# Side-chain replacements in a minibinder against a TIM barrel protein

The target is a TIM barrel protein from Phascolarctobacterium.

Target sequence: MQWAVSDLAFAGFNKKYLSGLPLTYNIEFFYEFGTDHYWDTVLLPLAQNNKEKRTFSIHGPCVAVNLADSGDEYYLKAYVQTFTYAQKIKAEFVVVHTNEGYHGEAAAVKKLVYQRLTEVISLAQSYGVQVVIENVGLRPCGSLLFDFEEYLALFESYPQALALLDTGHAHVNGWNIPETVKRLQKKLLAVHVHDNDGSGDSHQPVGLGTIEWDHYFASIRDYAPNALQILEYAYIEPGVLTEHLQKLESRYGALRF

Starting binder sequence: MKFTFQERFALFFLDVAERMIELYKKTDDPEYKKEIRELFKDGLEIIKKRLGEKFLNYIIERI

Predicted starting complex, target first:
Amino acid sequence: MQWAVSDLAFAGFNKKYLSGLPLTYNIEFFYEFGTDHYWDTVLLPLAQNNKEKRTFSIHGPCVAVNLADSGDEYYLKAYVQTFTYAQKIKAEFVVVHTNEGYHGEAAAVKKLVYQRLTEVISLAQSYGVQVVIENVGLRPCGSLLFDFEEYLALFESYPQALALLDTGHAHVNGWNIPETVKRLQKKLLAVHVHDNDGSGDSHQPVGLGTIEWDHYFASIRDYAPNALQILEYAYIEPGVLTEHLQKLESRYGALRF
Amino acid sequence: MKFTFQERFALFFLDVAERMIELYKKTDDPEYKKEIRELFKDGLEIIKKRLGEKFLNYIIERI
């Protein structure tokens, strides 16, 4: 079982906290708002000095970019920049959202998203970049566009894409998480691992919400043992995160970074 | 302060702003300075459009 940390935990505090992570940690970076000059100060030194052979992944843009917004004319430019940089740092994959909030009839919006996903995934393929499609949206907020079976159907439409499961989104939306892992199996490349109480997307550490983690980790061992476990926590200090990871290893088995 | 999902991702703009301000002070290259100014303009417009004035003001106060 392999583990990574998302830099979401350090959003707005990046300078202070990134240097506090162990050099052996696999890391997922959020790629939006910067330029090549910015990213060269943050990511390139880590990739060039990768003696510990840790892996990197990129979370694609999800603030400016919304594939479900017919008025978004930036999505291809944003993904060109993202995939160019993914090549530069040899990222294992790029996380792609189907949508953020959306308006209008769901069937029409899904058609727009399918058109745009086709373009984005084709673009990634030309860059030699692996895409993972994340389950996104929250039913209580009205942003859930691709519910359980519709999310799974994406991988029939795009056999070159792989899956990233977000446990927090799945929990809020009432998905059976072990069954989702089983249905995805070898297509499940990575997981955004975080907890909540089912009422909202709080991005809490494992054990602070109501997800049944023993059942989740058993399903990973049975169906997707090589899936990367990416801790996507909010507002956790590196020292506290390091202690937390040690507890997860003790409970669920040895970590590999 | 409690942030929505997109607001948490948009906090990365503060990280970008900090680094780009540092670069702006160190460079004499007018093309780099133009690039940095356009990044701030475009980024703040995106934040306003997607996340609204209240969150935009939160960001501006912290730059």
């Amino acid at each position: 079982m392999q583990w990574a940390v998302s830099d979401l935990a350090f959003a707005g505090f990046n300078k202070k906290y990134l240097s506090g992570l162990p050099l052996t940690y696999n890391i997922e970076f959020f790629y939006e708002f910067g330029t090549d000059h910015y990213w060269d100060t943050v990511l390139l030194p880590l990739a060039q000095n990768n003696k510990e052979k840790r892996t990197f992944s990129i979370h694609g843009p999800c603030v400016a970019v919304n594939l479900a917004d017919s008025g978004d004319e930036y999505y291809l430019k944003a993904y060109v920049q993202t995939f160019t940089y993914a090549q530069k740092i040899k990222a294992e994959f790029v996380v792609v959202h189907t949508n953020e909030g959306y308006h209008g009839e769901a069937a029409a919006v899904k058609k727009l998203v399918y058109q745009r996903l086709t373009e984005v995934i084709s673009l990634a393929q030309s860059y030699g970049v692996q895409v993972v499609i994340e389950n996104v949206g929250l039913r209580p907020c009205g942003s859930l566009l691709f519910d359980f079976e519709e999310y799974l159907a994406l991988f029939e439409s795009y056999p070159q894409a792989l899956a990233l499961l977000d446990t927090g989104h799945a929990h809020v939306n009432g998905w059976n998480i072990p069954e989702t892992v089983k249905r995805l199996q070898k297509k499940l490349l990575a997981v955004h691992v975080h907890d909540n109480d089912g009422s909202g997307d709080s991005h809490q550490p494992v054990g602070l919400g109501t997800i049944e983690w023993d059942h989740y980790f058993a399903s990973i061992r049975d169906y997707a043992p090589n899936a990367l476990q990416i801790l996507e926590y909010a507002y956790i200090e590196p020292g506290v995160l390091t202690e937390h990871l040690q507890k997860l290893e003790s409970r669920y088995g040895a970590l590999r970074f | 302060m409690k942030f929505t999902f997109q607001e948490r991702f948009a906090l990365f703009f503060l990280d970008v702003a900090e680094r780009m301000i540092e670069l702006y002070k160190k460079t004499d290259d007018p093309e780099y300075k133009k690039e940095i100014r356009e990044l701030f303009k475009d980024g703040l417009e995106i934040i306003k459009k997607r996340l609204g004035e209240k969150f935009l003001n939160y960001i501006i106060e912290r730059i």

All structures and binding effects here are predictions from modelled interfaces, not measurements.

## Candidate 1

The binder takes tyrosine in place of Phe3, leucine in place of Ala10 and asparagine in place of Phe12. The predicted effect is strongly negative. Originally, Phe3 only grazes target Tyr235, while in helix 1 Ala10 sits against target Phe33 and Val63, and Phe12 against target Asp7, Leu8, Ala11 and Phe30. The candidate cannot be placed reliably. Crowding or lost nonpolar contact could be responsible.

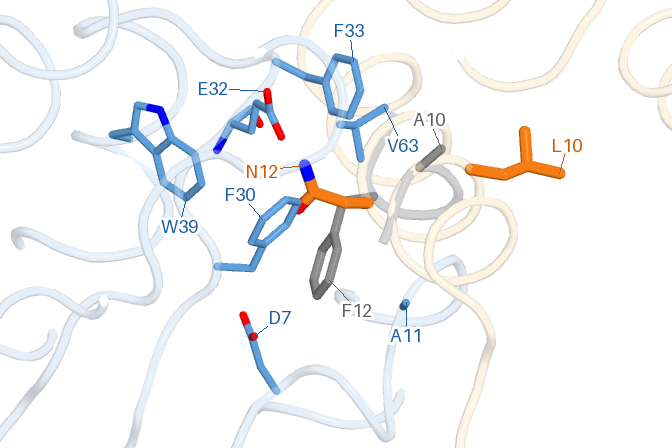
Asparagine in place of Phe12 and leucine in place of Ala10, overlaid on the earlier pose, with old side chains gray, new ones orange and target residues, including Phe30 and Phe33, blue. These views use one predicted model apiece and draw its polar contacts as dashes; the description keeps to bonds found in a majority of the models.

## Candidate 2

Serine in place of Ala10 is predicted to destabilize the complex greatly, leaving its arrangement uncertain. Serine adds little bulk, so the likely problem is a polar hydroxyl beside the target's nonpolar Phe33 and Val63.

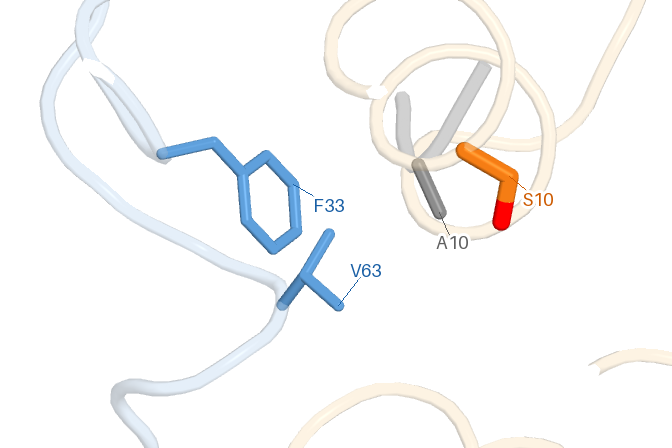
Serine in place of Ala10, overlaid on the earlier pose near target Phe33 and Val63.

## Candidate 3

With valine in place of Arg8, lysine in place of Glu22 and histidine in place of Glu35, the design is far less likely to bind, by the model. Arg8 normally touches target Leu8, Glu22 forms a salt bridge with target Lys15, and Glu35 hydrogen-bonds to target His37. No dependable structure emerges. Charge reversal opposite the target lysine is one possible cause.

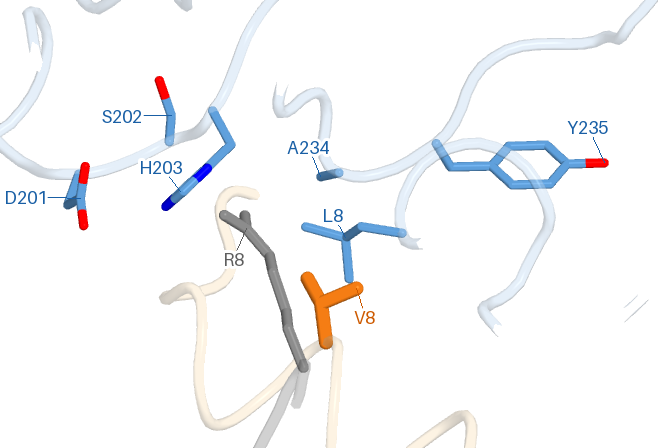
Valine in place of Arg8, with target Leu8, His203, Ala234 and Tyr235.

## Candidate 4

Serine in place of Arg8, aspartate in place of Glu22 and histidine in place of Arg50 have a large negative predicted effect. From helix 2, Arg50 hydrogen-bonds to the backbone of target Val63 and Ala64 and pairs with target Asp69. All three new side chains are shorter and may not reach the old partners, but their placement is unresolved.

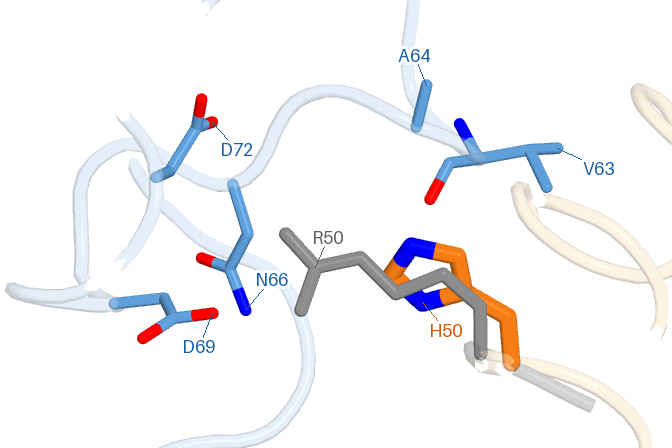
Histidine in place of Arg50, overlaid on the earlier pose near target Val63, Ala64 and Asp69.

## Candidate 5

This candidate has asparagine in place of Asp15 and methionine in place of Ile46. The pair is predicted to destabilize the complex severely. In the running best, Asp15 hydrogen-bonds to the backbone of target Gly12, and Ile46 rests on target Ala64. A neutral amide may accept that bond less well than a carboxylate, though no trustworthy structure shows this and methionine may contribute.

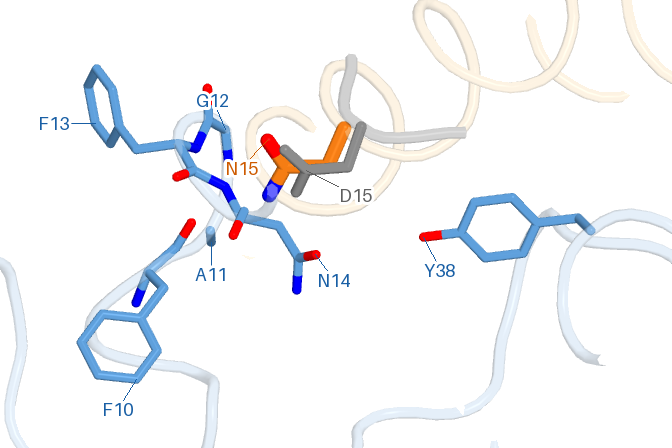
Asparagine in place of Asp15, overlaid on the earlier pose near target Gly12 and Phe13.

## Candidate 6

Lysine in place of Ala10 makes the design much less likely to bind, by the model, which finds no convincing fit. As with serine, the result suggests that the spot against target Phe33 and Val63 suits a small, nonpolar side chain.

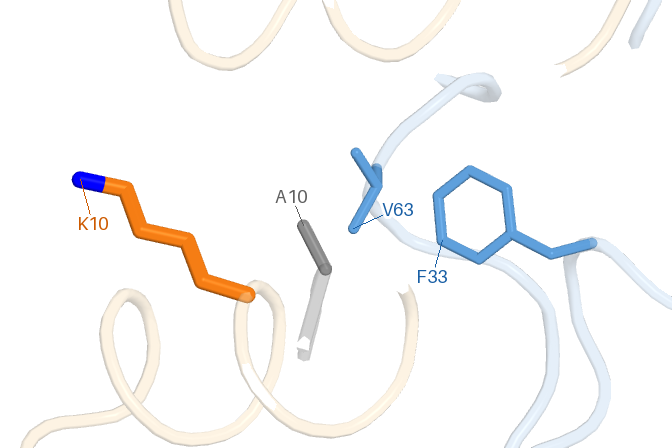
Lysine in place of Ala10, overlaid on the earlier pose near target Phe33 and Val63.

## Candidate 7

For threonine in place of Glu35 and phenylalanine in place of Ile46, the predicted effect is strongly negative. The new contacts are uncertain. Threonine may be too short to keep the hydrogen bond to target His37, or the ring may crowd target Ala64.

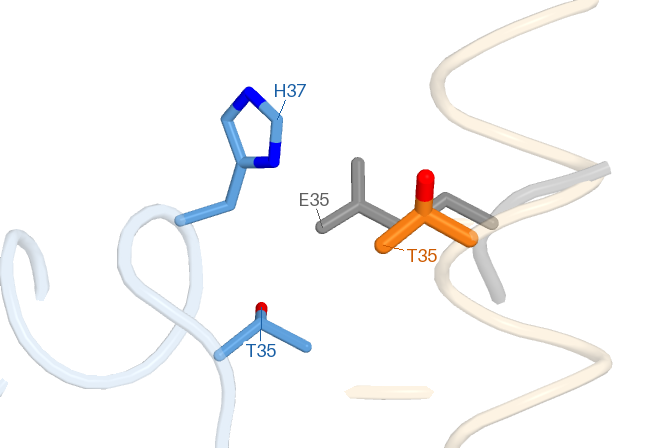
Threonine in place of Glu35, overlaid on the earlier pose near target Thr35 and His37.

## Candidate 8

Arginine in place of Glu35 is predicted to destabilize the complex greatly. The glutamate lies against target Thr35 and hydrogen-bonds to target His37. Arginine is longer, positive and a donor rather than an acceptor, which plausibly spoils this arrangement, although the model cannot position the candidate with assurance.

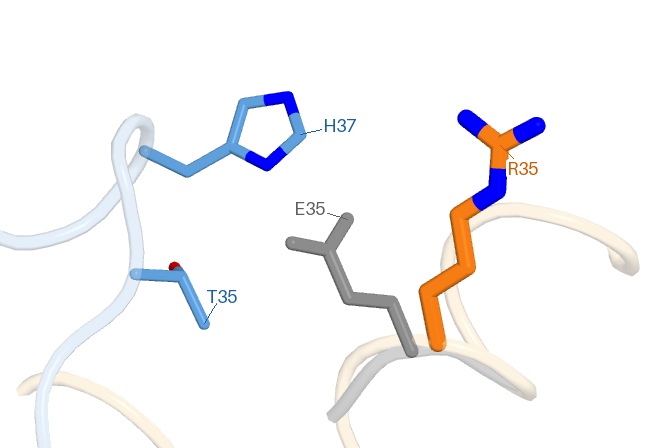
Arginine in place of Glu35, overlaid on the earlier pose near target Thr35 and His37.

## Candidate 9

Glutamate in place of Leu23 has a positive predicted effect. Leucine only brushes target His37, whereas glutamate hydrogen-bonds to it, probably explaining the gain. Elsewhere, binder Leu39 gains contact with target Gly34, and binder Glu18 loses its salt bridge to target Lys15. This candidate becomes the running best.

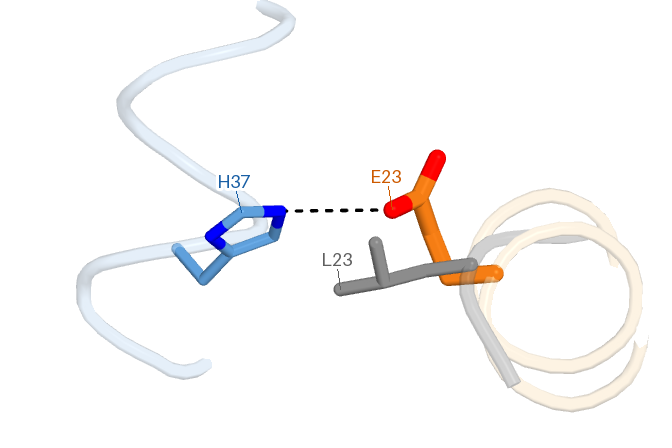
Glutamate in place of Leu23, with target His37.

## Candidate 10

With phenylalanine in place of Asp42, the design is far less likely to bind, by the model. Asp42, in helix 2, has no lasting target contact, and the candidate has no reliable placement, so contacts do not explain the loss.

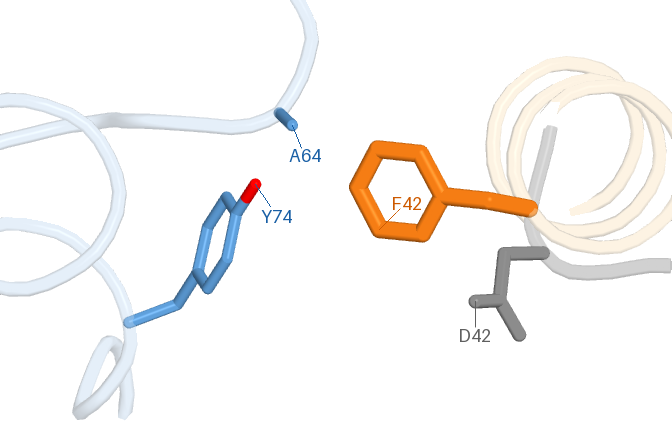
Phenylalanine in place of Asp42, with target Ala64 and Tyr74.

## Candidate 11

The binder receives phenylalanine in place of Arg19 and lysine in place of Leu39. The predicted effect is about neutral. Arg19 lies against target Tyr38 and Val42; the ring instead meets target His37, Tyr38 and Thr41. Lysine keeps contact with target Thr35 and hydrogen-bonds to the backbone of target Gly34. Losses elsewhere, including binder Ala10 against target Val63, may offset any gain. Neither replacement is kept.

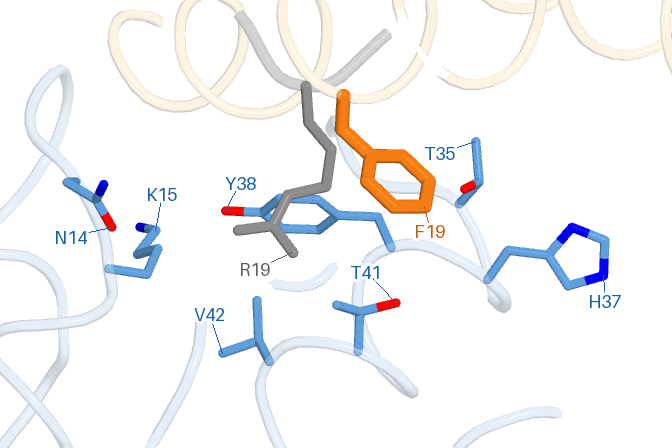
Phenylalanine in place of Arg19, with target His37, Tyr38 and Thr41.

## Candidate 12

Phenylalanine in place of Arg19 and leucine in place of Tyr32 are predicted to leave stability essentially unchanged. The new ring again covers target His37, Tyr38 and Thr41, but leucine gives up tyrosine's packing and hydrogen bond with target His37. The changes may cancel, and the running best stands.

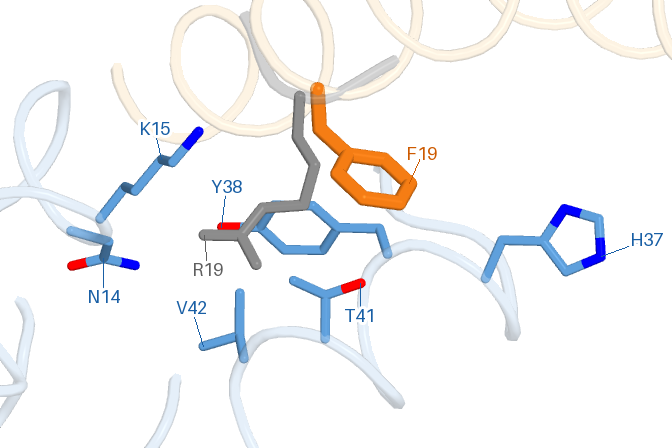
Phenylalanine in place of Arg19, near target His37, Tyr38, Thr41 and Val42.

## Candidate 13

For tyrosine in place of Arg8 and histidine in place of Tyr32, the predicted effect is large and negative. In the running best, Arg8 touches target Ala234 and Tyr32 hydrogen-bonds to target His37. The new geometry is unclear. Because candidate 12 tolerates losing Tyr32, the change at position 8 is the likelier cause, though it is not isolated.

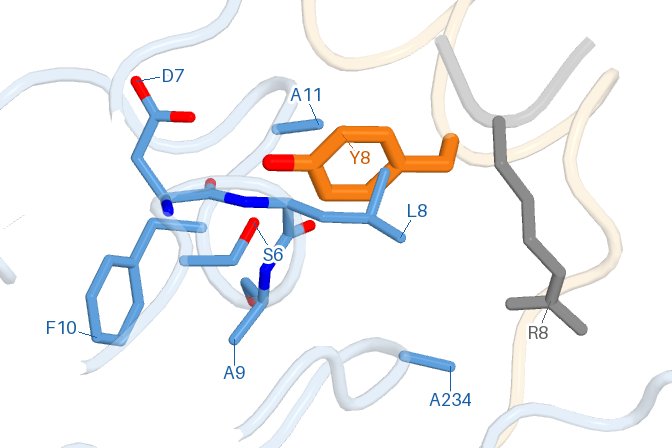
Tyrosine in place of Arg8, overlaid on the earlier pose near target Leu8 and Ala234.

## Candidate 14

Phenylalanine in place of Arg19, tryptophan in place of Leu39 and phenylalanine in place of Asp42 are together predicted to stabilize the complex. Binder Phe19 covers target His37, Tyr38 and Thr41. Trp39 trades leucine's contacts with target Gly34 and Thr35 for packing and a backbone hydrogen bond with target Phe33. Phe42 reaches target Tyr74, and binder Arg50 adds a salt bridge to target Asp72.

Since Phe42 alone is strongly unfavorable, its effect seems to depend on its companions, perhaps Trp39 one helical turn away. All three pass into the running best.

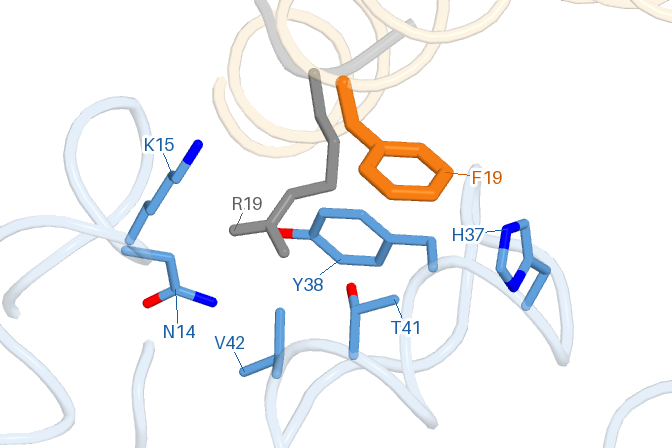
Phenylalanine in place of Arg19, beside target His37, Tyr38 and Thr41.

## Candidate 15

With lysine in place of Phe9, alanine in place of Val16 and glutamine in place of Gly43, the design is about as likely to bind, by the model. Lysine keeps contact with target Phe30 and Cys62 and swaps target Leu8 for Val63, presumably using its hydrocarbon stem. Alanine retains only target Tyr38. Glutamine settles against target Phe33 as binder positions 16 and 39 lose it. These exchanges may balance, and none is carried forward.

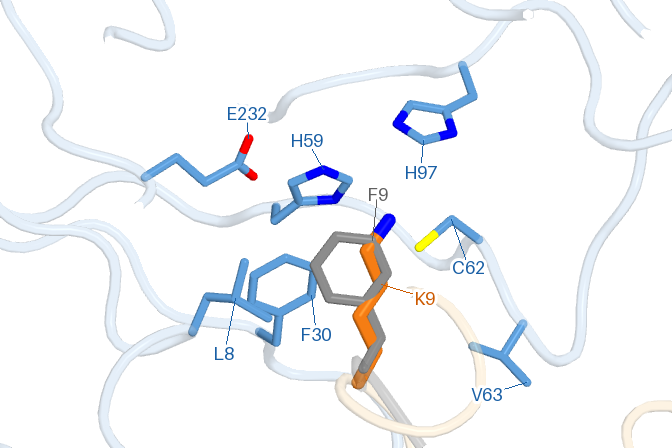
Lysine in place of Phe9, with target Leu8, Phe30, Cys62 and Val63.

## Candidate 16

Glycine in place of Phe19 and tyrosine in place of Phe42 are predicted to destabilize the complex severely. Position 19 loses target His37, Tyr38 and Thr41, and position 42 loses target Tyr74. Glycine removes the packing surface and may loosen helix 1, while tyrosine's hydroxyl may fit poorly. Their shares cannot be separated.

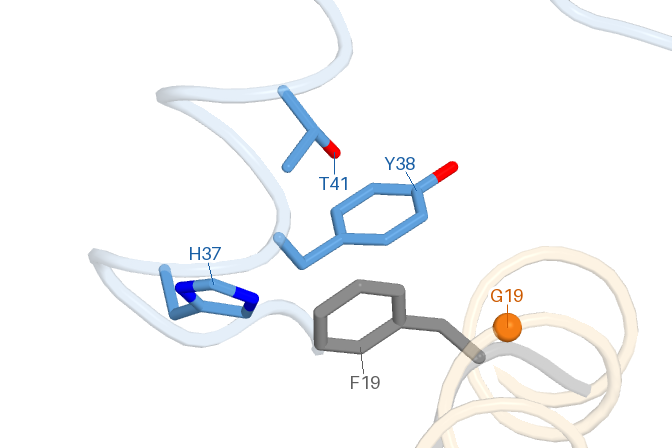
Glycine in place of Phe19, with target His37, Tyr38 and Thr41.

## Candidate 17

Helix 1 takes valine in place of Phe9 and leucine in place of Phe13, and the predicted effect is positive. Valine keeps target Phe30 and Cys62 and exchanges target Leu8 for Val63, while leucine preserves contact with target Phe33. Binder Phe5 now lies against target Leu8, Phe30 and Cys62, suggesting that the smaller side chains make room for it. Binder Arg50 loses its hydrogen bond to the backbone of target Ala64. Both replacements are kept.

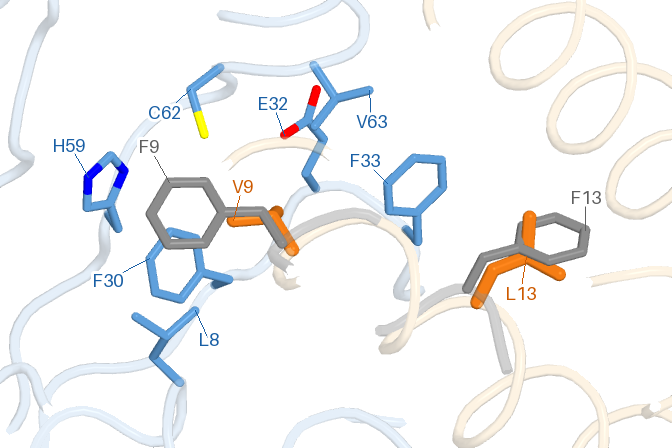
Valine in place of Phe9 and leucine in place of Phe13, with target Phe30, Phe33, Cys62 and Val63.

## The best design and what the target wants

Candidate 17 is the best overall and is far more likely to bind than the start, by the model. It carries the new residues Val9, Leu13, Phe19, Glu23, Trp39 and Phe42.

Final binder sequence: MKFTFQERVALFLLDVAEFMIEEYKKTDDPEYKKEIREWFKFGLEIIKKRLGEKFLNYIIERI

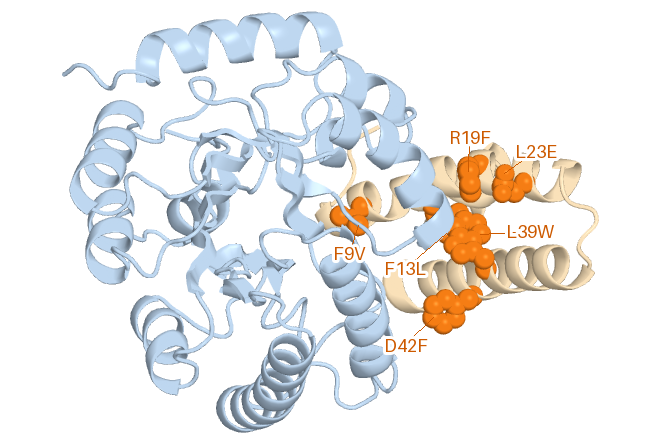
The whole final complex, with the target pale blue, the binder pale orange and side chains that differ from the start as orange spheres.

The predictions favor a nonpolar face on binder helix 1 against target Leu8, Phe30, Phe33, Cys62 and Val63. That face has rings at positions 5 and 12, alanine at 10, and aliphatic side chains at 9 and 13 as a pair. They also favor binder Phe19, Trp39 and Phe42 as an aromatic set, meeting target Tyr38, the Phe33 backbone and Tyr74, respectively.

Among polar contacts, the clearest support is for binder Glu23 hydrogen-bonding to target His37. The best design also retains Asp15 against the backbone of target Gly12 and Phe13, and Arg50 opposite target Asp69 and Asp72.

The predictions argue against serine or lysine at binder position 10, arginine at 35, and phenylalanine at 42 on its own. Replacing binder Arg8, Asp15, Glu22, Ile46 or Arg50, or stripping the ring from position 19, also looks risky, though that evidence comes only from combined replacements.